# Side-chain swaps in a minibinder against a GAF and ANTAR domain-containing protein

The target is a GAF and ANTAR domain-containing protein from Streptomycetaceae.

Target sequence: MIRVAREQRLAEIFVEVADSLIDEFDVIDFLQNLSTRCVELLGVSAAGILLADQYGDLQIIAASDEHTRLLELFALQHAQGPCVECYRSGSARTNINLTDLTATAAWPQFASRARASGFTVTHALPLRLRTRIVGALSLFQAAPAPPLGIEGVALAQALGDVATIAILQQRTLEQTYVEKGQLQAALTSRILVEQAKGVLAERWQTTVDEAFVAFRKYARSQHLRLSDFARQIIEGGFDTDQIPFPVVAPPAPQ

Starting minibinder: MTVLELYFAAIEMFRNGEDEVSEEVVEKLKEKAKENGLDYPEDQLEHLSKAFVYLGYFAYKLLFLR

The two are predicted to dock like this:
Amino acid sequence: MIRVAREQRLAEIFVEVADSLIDEFDVIDFLQNLSTRCVELLGVSAAGILLADQYGDLQIIAASDEHTRLLELFALQHAQGPCVECYRSGSARTNINLTDLTATAAWPQFASRARASGFTVTHALPLRLRTRIVGALSLFQAAPAPPLGIEGVALAQALGDVATIAILQQRTLEQTYVEKGQLQAALTSRILVEQAKGVLAERWQTTVDEAFVAFRKYARSQHLRLSDFARQIIEGGFDTDQIPFPVVAPPAPQ
Amino acid sequence: MTVLELYFAAIEMFRNGEDEVSEEVVEKLKEKAKENGLDYPEDQLEHLSKAFVYLGYFAYKLLFLR
């Protein structure tokens, strides 16, 4: 029963993915949705998708939830964690026990932060492009954390491959209009903007789309580059109360 | 046959000599699915087979082909 329903859901998601790739799509929105599909299909607690920028540094471009996004930002800031090693080596690291002495010795800050978020197991799989590795798929499990078996790892890798296809489709579509350097800079700027939209949407208890409207309008009024403004918001150096946004009263505490 | 196995079968079709996405390739994959007991309604199986041929083409040509 559960296996049949999971197979039907997998089929639905692959169809949805293929349809999205045929049509014009927003690669960031696509990857964001894919990260939530990873949680559903793999039975993990959280997922993140990381992509190397033009300098070869990993950036978090999608996450199933805000805690996971912040954990990966922390990991990248400290150059620690299985995603960094997976990216460097091209080898998947699965069923990593975050409470194990091996993980604690290898990634003391990452393991501590991941455990503080409630995760006991993590996996990292490479985003593969021919002979290159362009990023990583990150998966986290809270207890109880049954290991990913052979089929689970294969499915995780397939989902990572789908993420890579979407990224390549975006690059291919833009190749005719933008030089390679300009394309890489534009993608980096979009990653920062997407991260800021998530922070604002969470703070204002609204949708990402509504947060973006206010974000962009304020940036224009102040003659700020969107990526620079996004960085300020992400780093906590800007008072977001200065951004005009219709106040929606939060639900009364019960 | 699982849905994931059908996806891998699509990749193998391109590895084994298929060059492009076409209705003929979709029909071949759909027939393989039926022969291996993947029991979906006809319209869903058609849509799934098209999706996997598309994804298998990109997986092979963009990610795996040197």
């Amino acid at each position: 029963m559960i296996r049949v329903a999971r197979e039907q859901r997998l089929a639905e998601i692959f169809v949805e993915v293929a349809d999205s790739l045929i049509d014009e799509f927003d690669v960031i929105d696509f990857l964001q949705n894919l990260s939530t599909r990873c949680v559903e299909l793999l039975g993990v607690s959280a997922a993140g998708i990381l992509l190397a920028d033009q300098y070869g540094d990993l950036q978090i471009i999608a996450a199933s939830d805000e805690h996971t996004r912040l954990l990966e930002l922390f990991a990248l800031q400290h150059a620690q964690g299985p995603c960094v090693e997976c990216y460097r080596s091209g080898s998947a690291r699965t069923n990593i026990n975050l409470t194990d002495l091996t993980a604690t010795a290898a990634w003391p800050q990452f393991a501590s932060r991941a455990r503080a978020s409630g995760f006991t197991v993590t996996h990292a799989l490479p985003l593969r492009l021919r002979t290159r590795i362009v990023g990583a798929l990150s998966l986290f499990q809270a207890a109880p954390a049954p290991p990913l078996g052979i089929e689970g790892v294969a499915l995780a890798q397939a989902l990572g491959d789908v993420a890579t296809i979407a990224i390549l489709q975006q690059r291919t579509l833009e190749q005719t209009y933008v030089e390679k350097g300009q394309l890489q800079a534009a993608l980096t700027s979009r990653i920062l903007v997407e991260q800021a939209k998530g922070v604002l949407a969470e703070r204002w208890q609204t949708t990402v789309d509504e947060a973006f409207v206010a974000f962009r309008k304020y940036a224009r009024s102040q003659h700020l580059r969107l990526s620079d403004f996004a960085r300020q918001i992400i780093e906590g150096g800007f008072d977001t109360d200065q951004i005009p946004f219709p106040v929606v009263a939060p639900p009364a505490p019960q | 046959m699982t849905v994931l196995e059908l996806y891998f079968a699509a990749i193998e079709m391109f590895r084994n000599g298929e060059d492009e996405v076409s209705e003929e390739v979709v029909e071949k994959l759909k027939e393989k699915a039926k022969e291996n007991g993947l029991d979906y309604p006809e319209d869903q199986l058609e849509h799934l087979s098209k999706a996997f041929v598309y994804l298998g083409y990109f997986a092979y040509k963009l990610l795996f082909l040197r």

All structures and outcomes here are computed, reflecting predicted interface quality with no experiment behind them.

## 1. T2K and L65K

With T2K in helix 1 and L65K in the C-terminal loop, the modelled interface improves greatly. T2 only grazes target R3 and E7, whereas K2 forms a backbone hydrogen bond with E7. Position 65 retains its backbone hydrogen bond to target R130. Binder M1 now engages target L10 and E151, although binder Y54 and R66 lose contacts. A better-seated N-terminus may explain the gain, but neither swap can be credited alone. This design becomes the baseline.

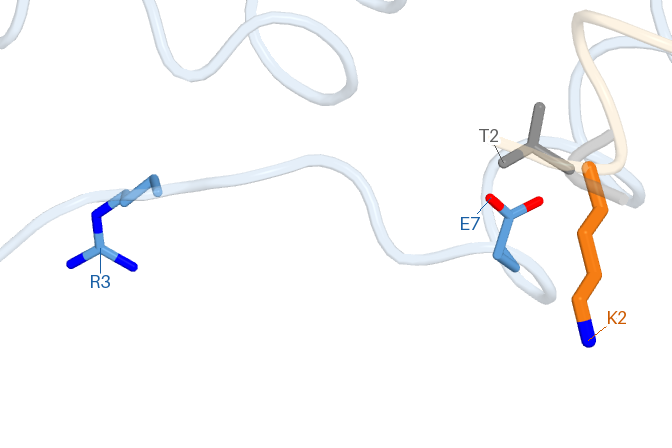
T2K beside target R3 and E7, with the old side chain in gray, the new one in orange and target residues in blue. These views use one predicted model apiece and draw its polar contacts as dashes; the text follows the consensus of the predictions, so the two can differ.

## 2. F58E

F58E, in helix 3, brings a large predicted loss. F58 lies against target L21, I165 and Q169, while the glutamate variant cannot be placed reliably. Covering this mostly nonpolar patch with a carboxylate probably carries a desolvation cost, in addition to losing the ring's packing.

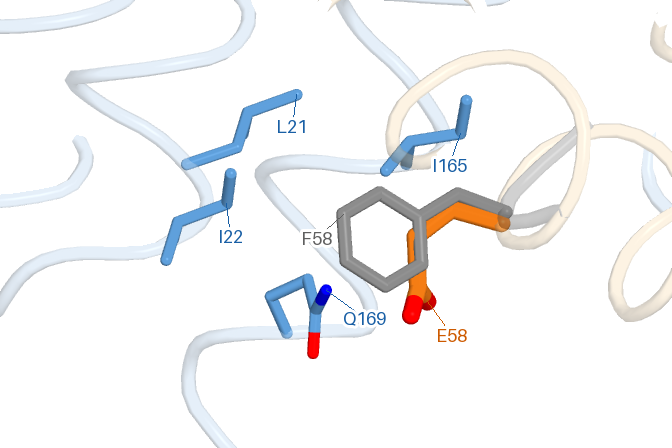
F58E overlaid on the baseline pose, with target L21, I22, I165 and Q169.

## 3. L55Y

The helix 3 swap L55Y scores far below the baseline. Leucine nestles against target F14 and A18; with tyrosine, the binder's placement is uncertain. The site may lack room for the larger ring or a partner for its hydroxyl.

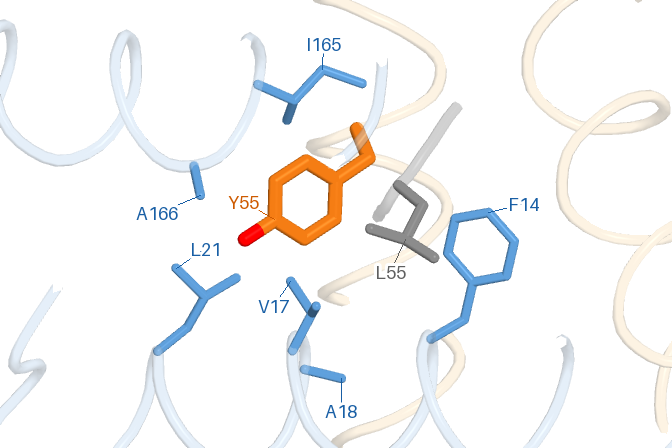
L55Y among target F14, V17, A18, L21, I165 and A166.

## 4. L63Q

L63Q, late in helix 3, is predicted to weaken binding sharply. Leucine rests against target R128 and D161, and glutamine exchanges this packing for a hydrogen bond to D161. That bond, which must compete with water, apparently fails to repay the loss of leucine's fit.

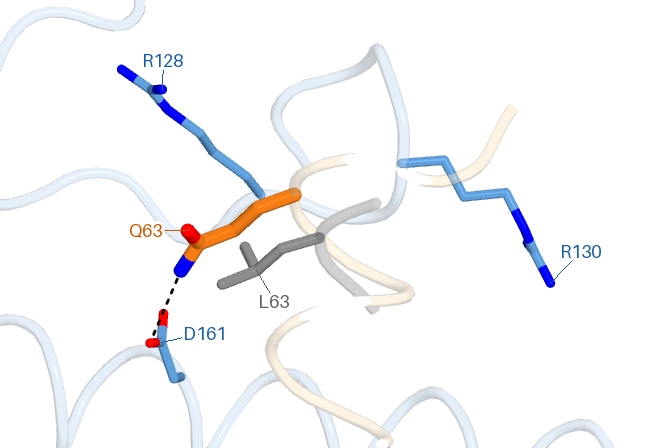
L63Q with target R128, R130 and D161.

## 5. A51E

With A51E in helix 3, the modelled interface deteriorates severely. The alanine methyl meets target V15, and no dependable binding mode emerges for the variant. A longer, charged side chain plausibly crowds this close approach between helices.

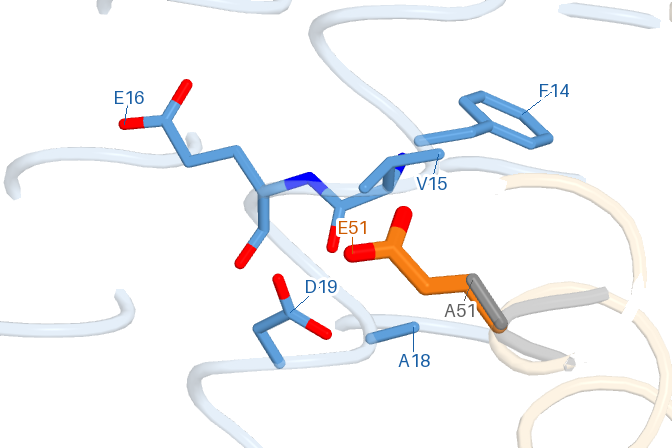
A51E overlaid on the baseline pose, with target F14, V15, E16, A18 and D19.

## 6. Y7I and L48S

Predicted binding is much weaker with Y7I in helix 1 and L48S in helix 3. In the baseline, Y7 contacts target F14 and A158, and L48 covers target A11 and V15. The new design has no trustworthy pose. Both swaps remove nonpolar surface, so either or both could be responsible.

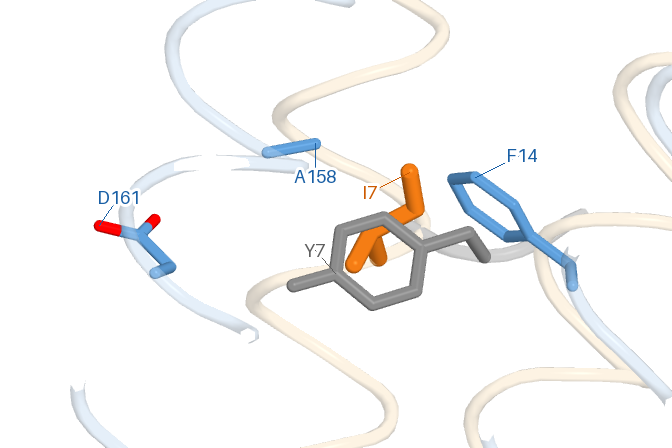
Y7I overlaid on the baseline pose, with target F14, A158 and D161.

## 7. M1R and Y40Q

The loop swaps M1R and Y40Q together give a large predicted loss. M1 lies against target L10 and E151, with a backbone hydrogen bond to the latter, while Y40 only skims target E7, Q8 and A11. The variant's geometry is too uncertain for contacts to show which swap matters.

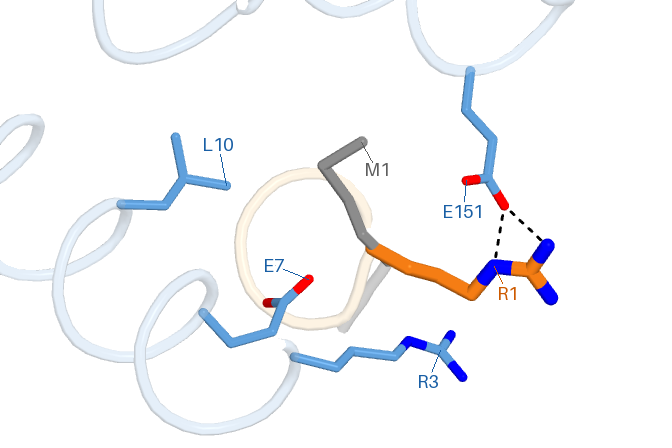
M1R near target R3, E7, L10 and E151.

## 8. Y7L and K61L

A design pairing Y7L with the helix 3 swap K61L scores far below the baseline. It settles into no clear pose, whereas the baseline sets Y7 against target F14 and A158 and links K61 to target R130 by a backbone hydrogen bond. Leucine may be a poor substitute for the flat aromatic ring, but the effect of losing the lysine cannot be separated from this.

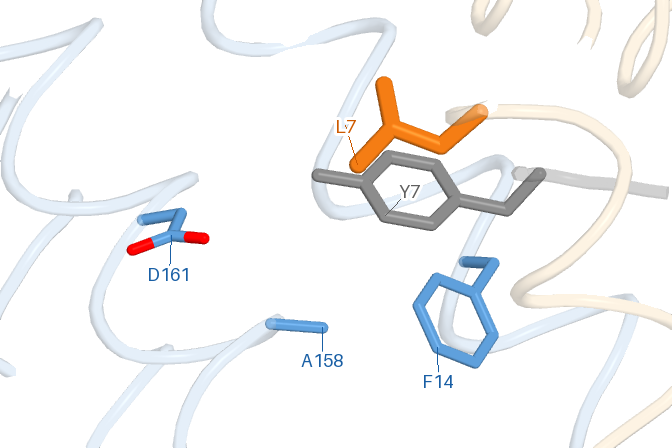
Y7L with target F14, A158 and D161.

## 9. H47K

H47K, in helix 3, is predicted to strengthen binding. Histidine contacts target V15 and hydrogen-bonds to target D19, while lysine merely brushes V15. Further along the helix, binder Y54 regains a hydrogen bond to target Q169 as binder F58 loses its contact there. A positive charge may suit the neighborhood of acidic D19, but no salt bridge appears, and the contacts do not clearly explain the gain. H47K joins the baseline.

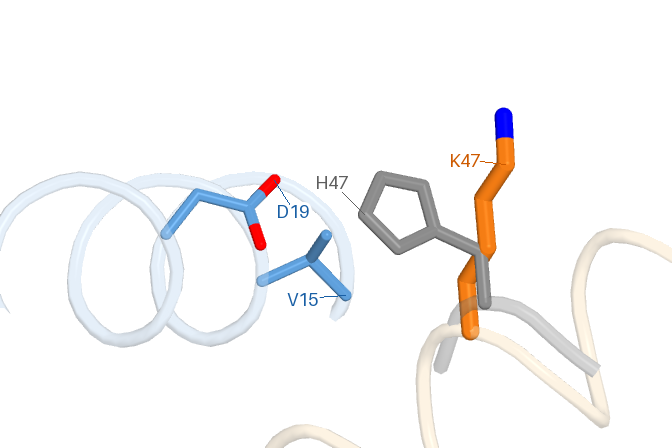
H47K beside target V15 and D19.

## 10. L63F

The modelled interface deteriorates with L63F. Phenylalanine preserves leucine's contact with target R128 and reaches target D161, while binder Y7 and L62 add packing against target D161 and I165, respectively. These extra contacts do not explain the loss; the rigid ring may simply fit less well than leucine.

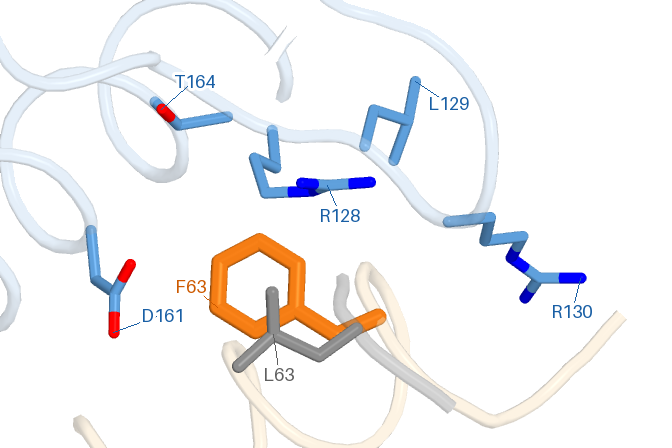
L63F among target R128, L129, R130, D161 and T164.

## 11. M1N

M1N leaves predicted binding essentially unchanged. Asparagine keeps the backbone hydrogen bond to target E151 but gives up methionine's packing against target L10, E151 and L155. Among other shifts, a main-chain hydrogen bond with target R130 passes from binder L62 to L63. The methionine side chain thus seems dispensable, though the baseline retains it.

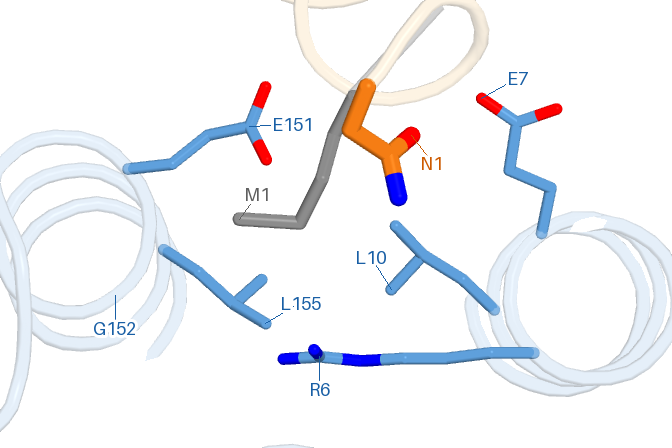
M1N with target R6, E7, L10, E151, G152 and L155.

## 12. K2R

The K2R design scores about level with the baseline. Arginine makes the same backbone hydrogen bond to target E7 as lysine and carries the same charge, which probably makes them interchangeable here. K2 stays.

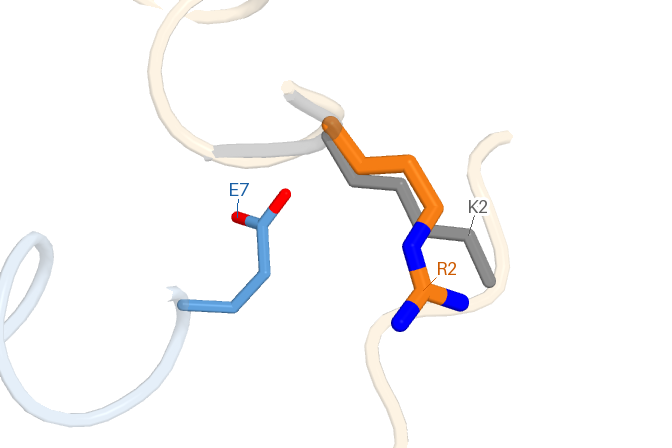
K2R beside target E7.

## 13. L63A

L63A produces a predicted loss. Leucine's packing against target R128 gives way to glancing contact with target L129 and R130. Neighboring binder L62 loses its main-chain hydrogen bond with target R130 and its contact with target T164, and binder L55 parts from target F14. Since glutamine and phenylalanine also fall short, position 63 appears to favor a medium-sized aliphatic side chain.

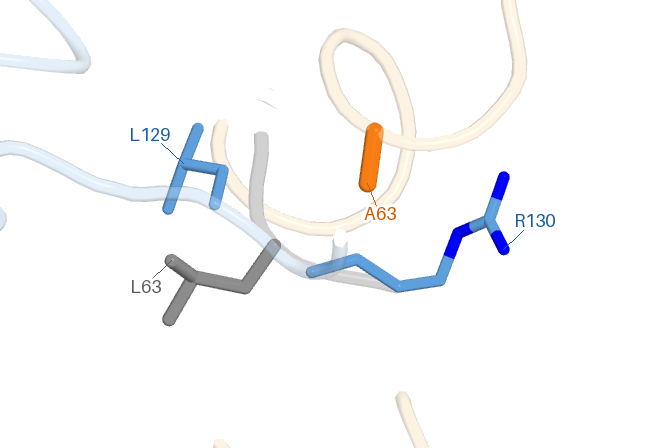
L63A with target L129 and R130, the earlier binder overlaid on the new pose.

## 14. K2L and K47L

Combining K2L and K47L makes predicted binding much weaker. Locally little changes: position 2 keeps its backbone hydrogen bond to target E7, and position 47 still hardly reaches target V15. However, binder V3 shifts from target E7 toward F14, and binder F8 loses target A154. Removing positive charge near acidic target residues may be the cause, though neither swap is tested alone.

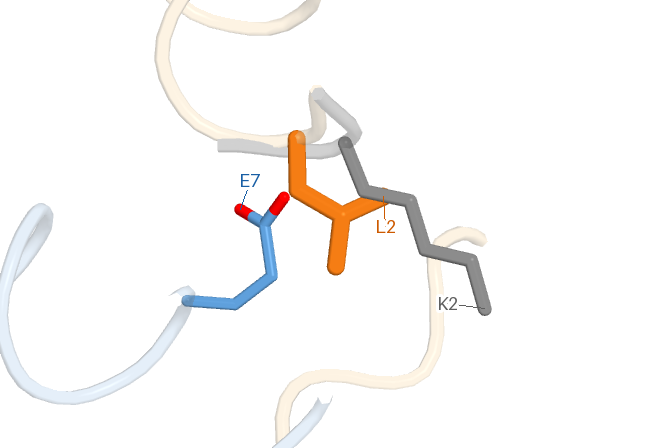
K2L beside target E7.

## 15. Y7S and A59S

Y7S with the helix 3 swap A59S results in a large predicted loss. In the current baseline, Y7 covers target A158 and hydrogen-bonds to target D161, while A59 sits at the fringe of target I165. The variant cannot be positioned with confidence. Losing the large ring is the likelier cause, but A59S may contribute.

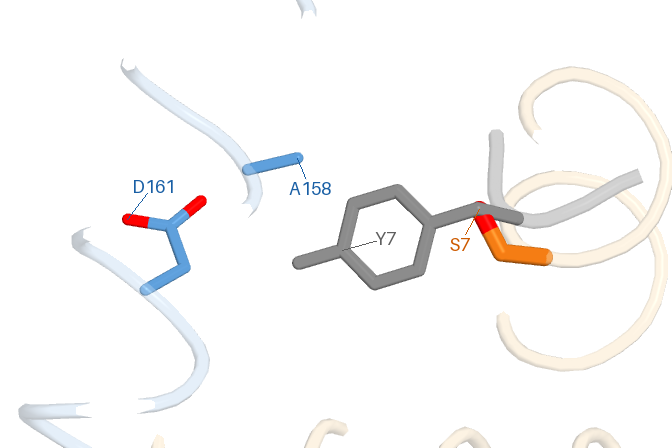
Y7S near target A158 and D161.

## 16. Y7H and Y40N

When Y7H accompanies Y40N, the modelled interface deteriorates greatly. The baseline has Y7 against target A158 and D161 and Y40 against target Q8 and A11; the variant yields no reliable arrangement. Both replacements are smaller and more polar, and either might leave a target alanine poorly covered.

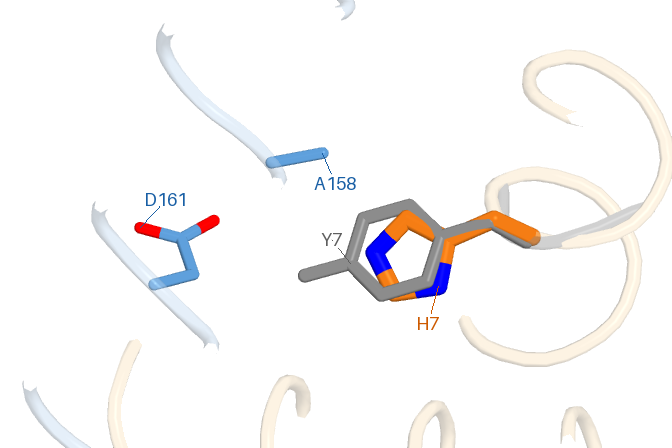
Y7H overlaid on the baseline pose, with target A158 and D161.

## 17. Y40F

Y40F, in the loop before helix 3, gives a predicted gain. Phenylalanine lies against target Q8 and A11 as tyrosine does, suggesting that the ring is the useful part and that the hydroxyl is costly to shield from water. Elsewhere, binder K47 closes onto target V15. The gain comes even though binder Y7 loses its hydrogen bond to target D161 and binder E5 approaches the like-charged target E151. Y40F is carried forward.

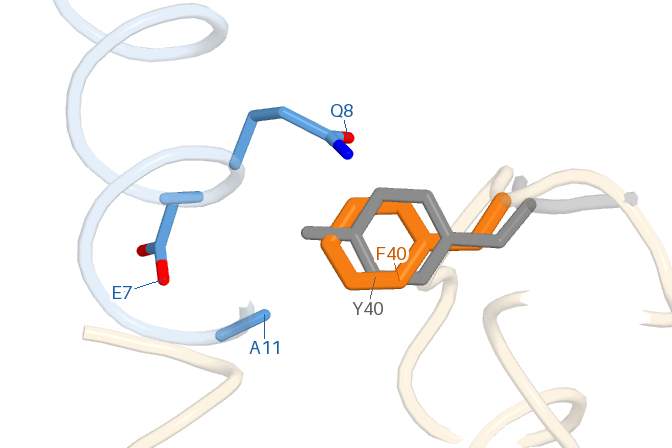
Y40F with target E7, Q8 and A11.

## 18. L4G

L4G, in helix 1, is predicted to weaken binding drastically. Leucine covers target A154 and L155, whereas glycine makes no persistent contact. Binder M1 also lets go of target E151 and L155, and a new salt bridge from binder K2 to E151 does not compensate. Glycine probably both leaves a hydrophobic gap and loosens the helix. The baseline keeps L4.

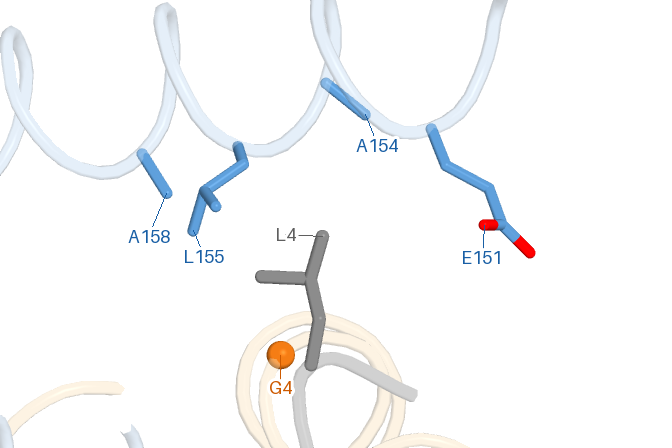
L4G near target E151, A154, L155 and A158.

## The final design and what the predictions favor

The best design of the series carries T2K, Y40F, H47K and L65K. It scores far above the start, and its interface is predicted with confidence.

Final sequence: MKVLELYFAAIEMFRNGEDEVSEEVVEKLKEKAKENGLDFPEDQLEKLSKAFVYLGYFAYKLLFKR

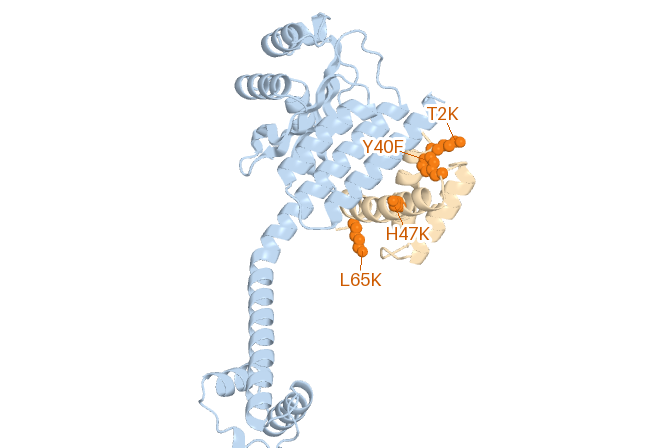
The whole final complex, with the target in pale blue, the binder in pale orange and side chains that differ from the start as orange spheres.

The predictions favor a closely fitted, largely nonpolar face built from binder helices 1 and 3. Single swaps support leucine at position 4 against target A154 and L155, a small residue at 51 against target V15, leucine at 55 against target F14 and A18, a hydrophobic ring at 58 against target I165, and leucine at 63 against target R128. At loop position 40, phenylalanine is preferred to tyrosine over target Q8 and A11. Binder Y7 and L48 also look worth keeping, although their evidence comes only from paired swaps.

Around this face, backbone hydrogen bonds tie the binder's N-terminus to target E7 and E151 and its C-terminal end to target R130. The models accept methionine or asparagine at binder position 1 and lysine or arginine at 2, and prefer lysine to histidine at 47. They disfavor acidic or polar replacements within the nonpolar face, enlarging or trimming its fitted leucines, glycine at position 4, and exchanging the lysines at 2 and 47 together for leucine.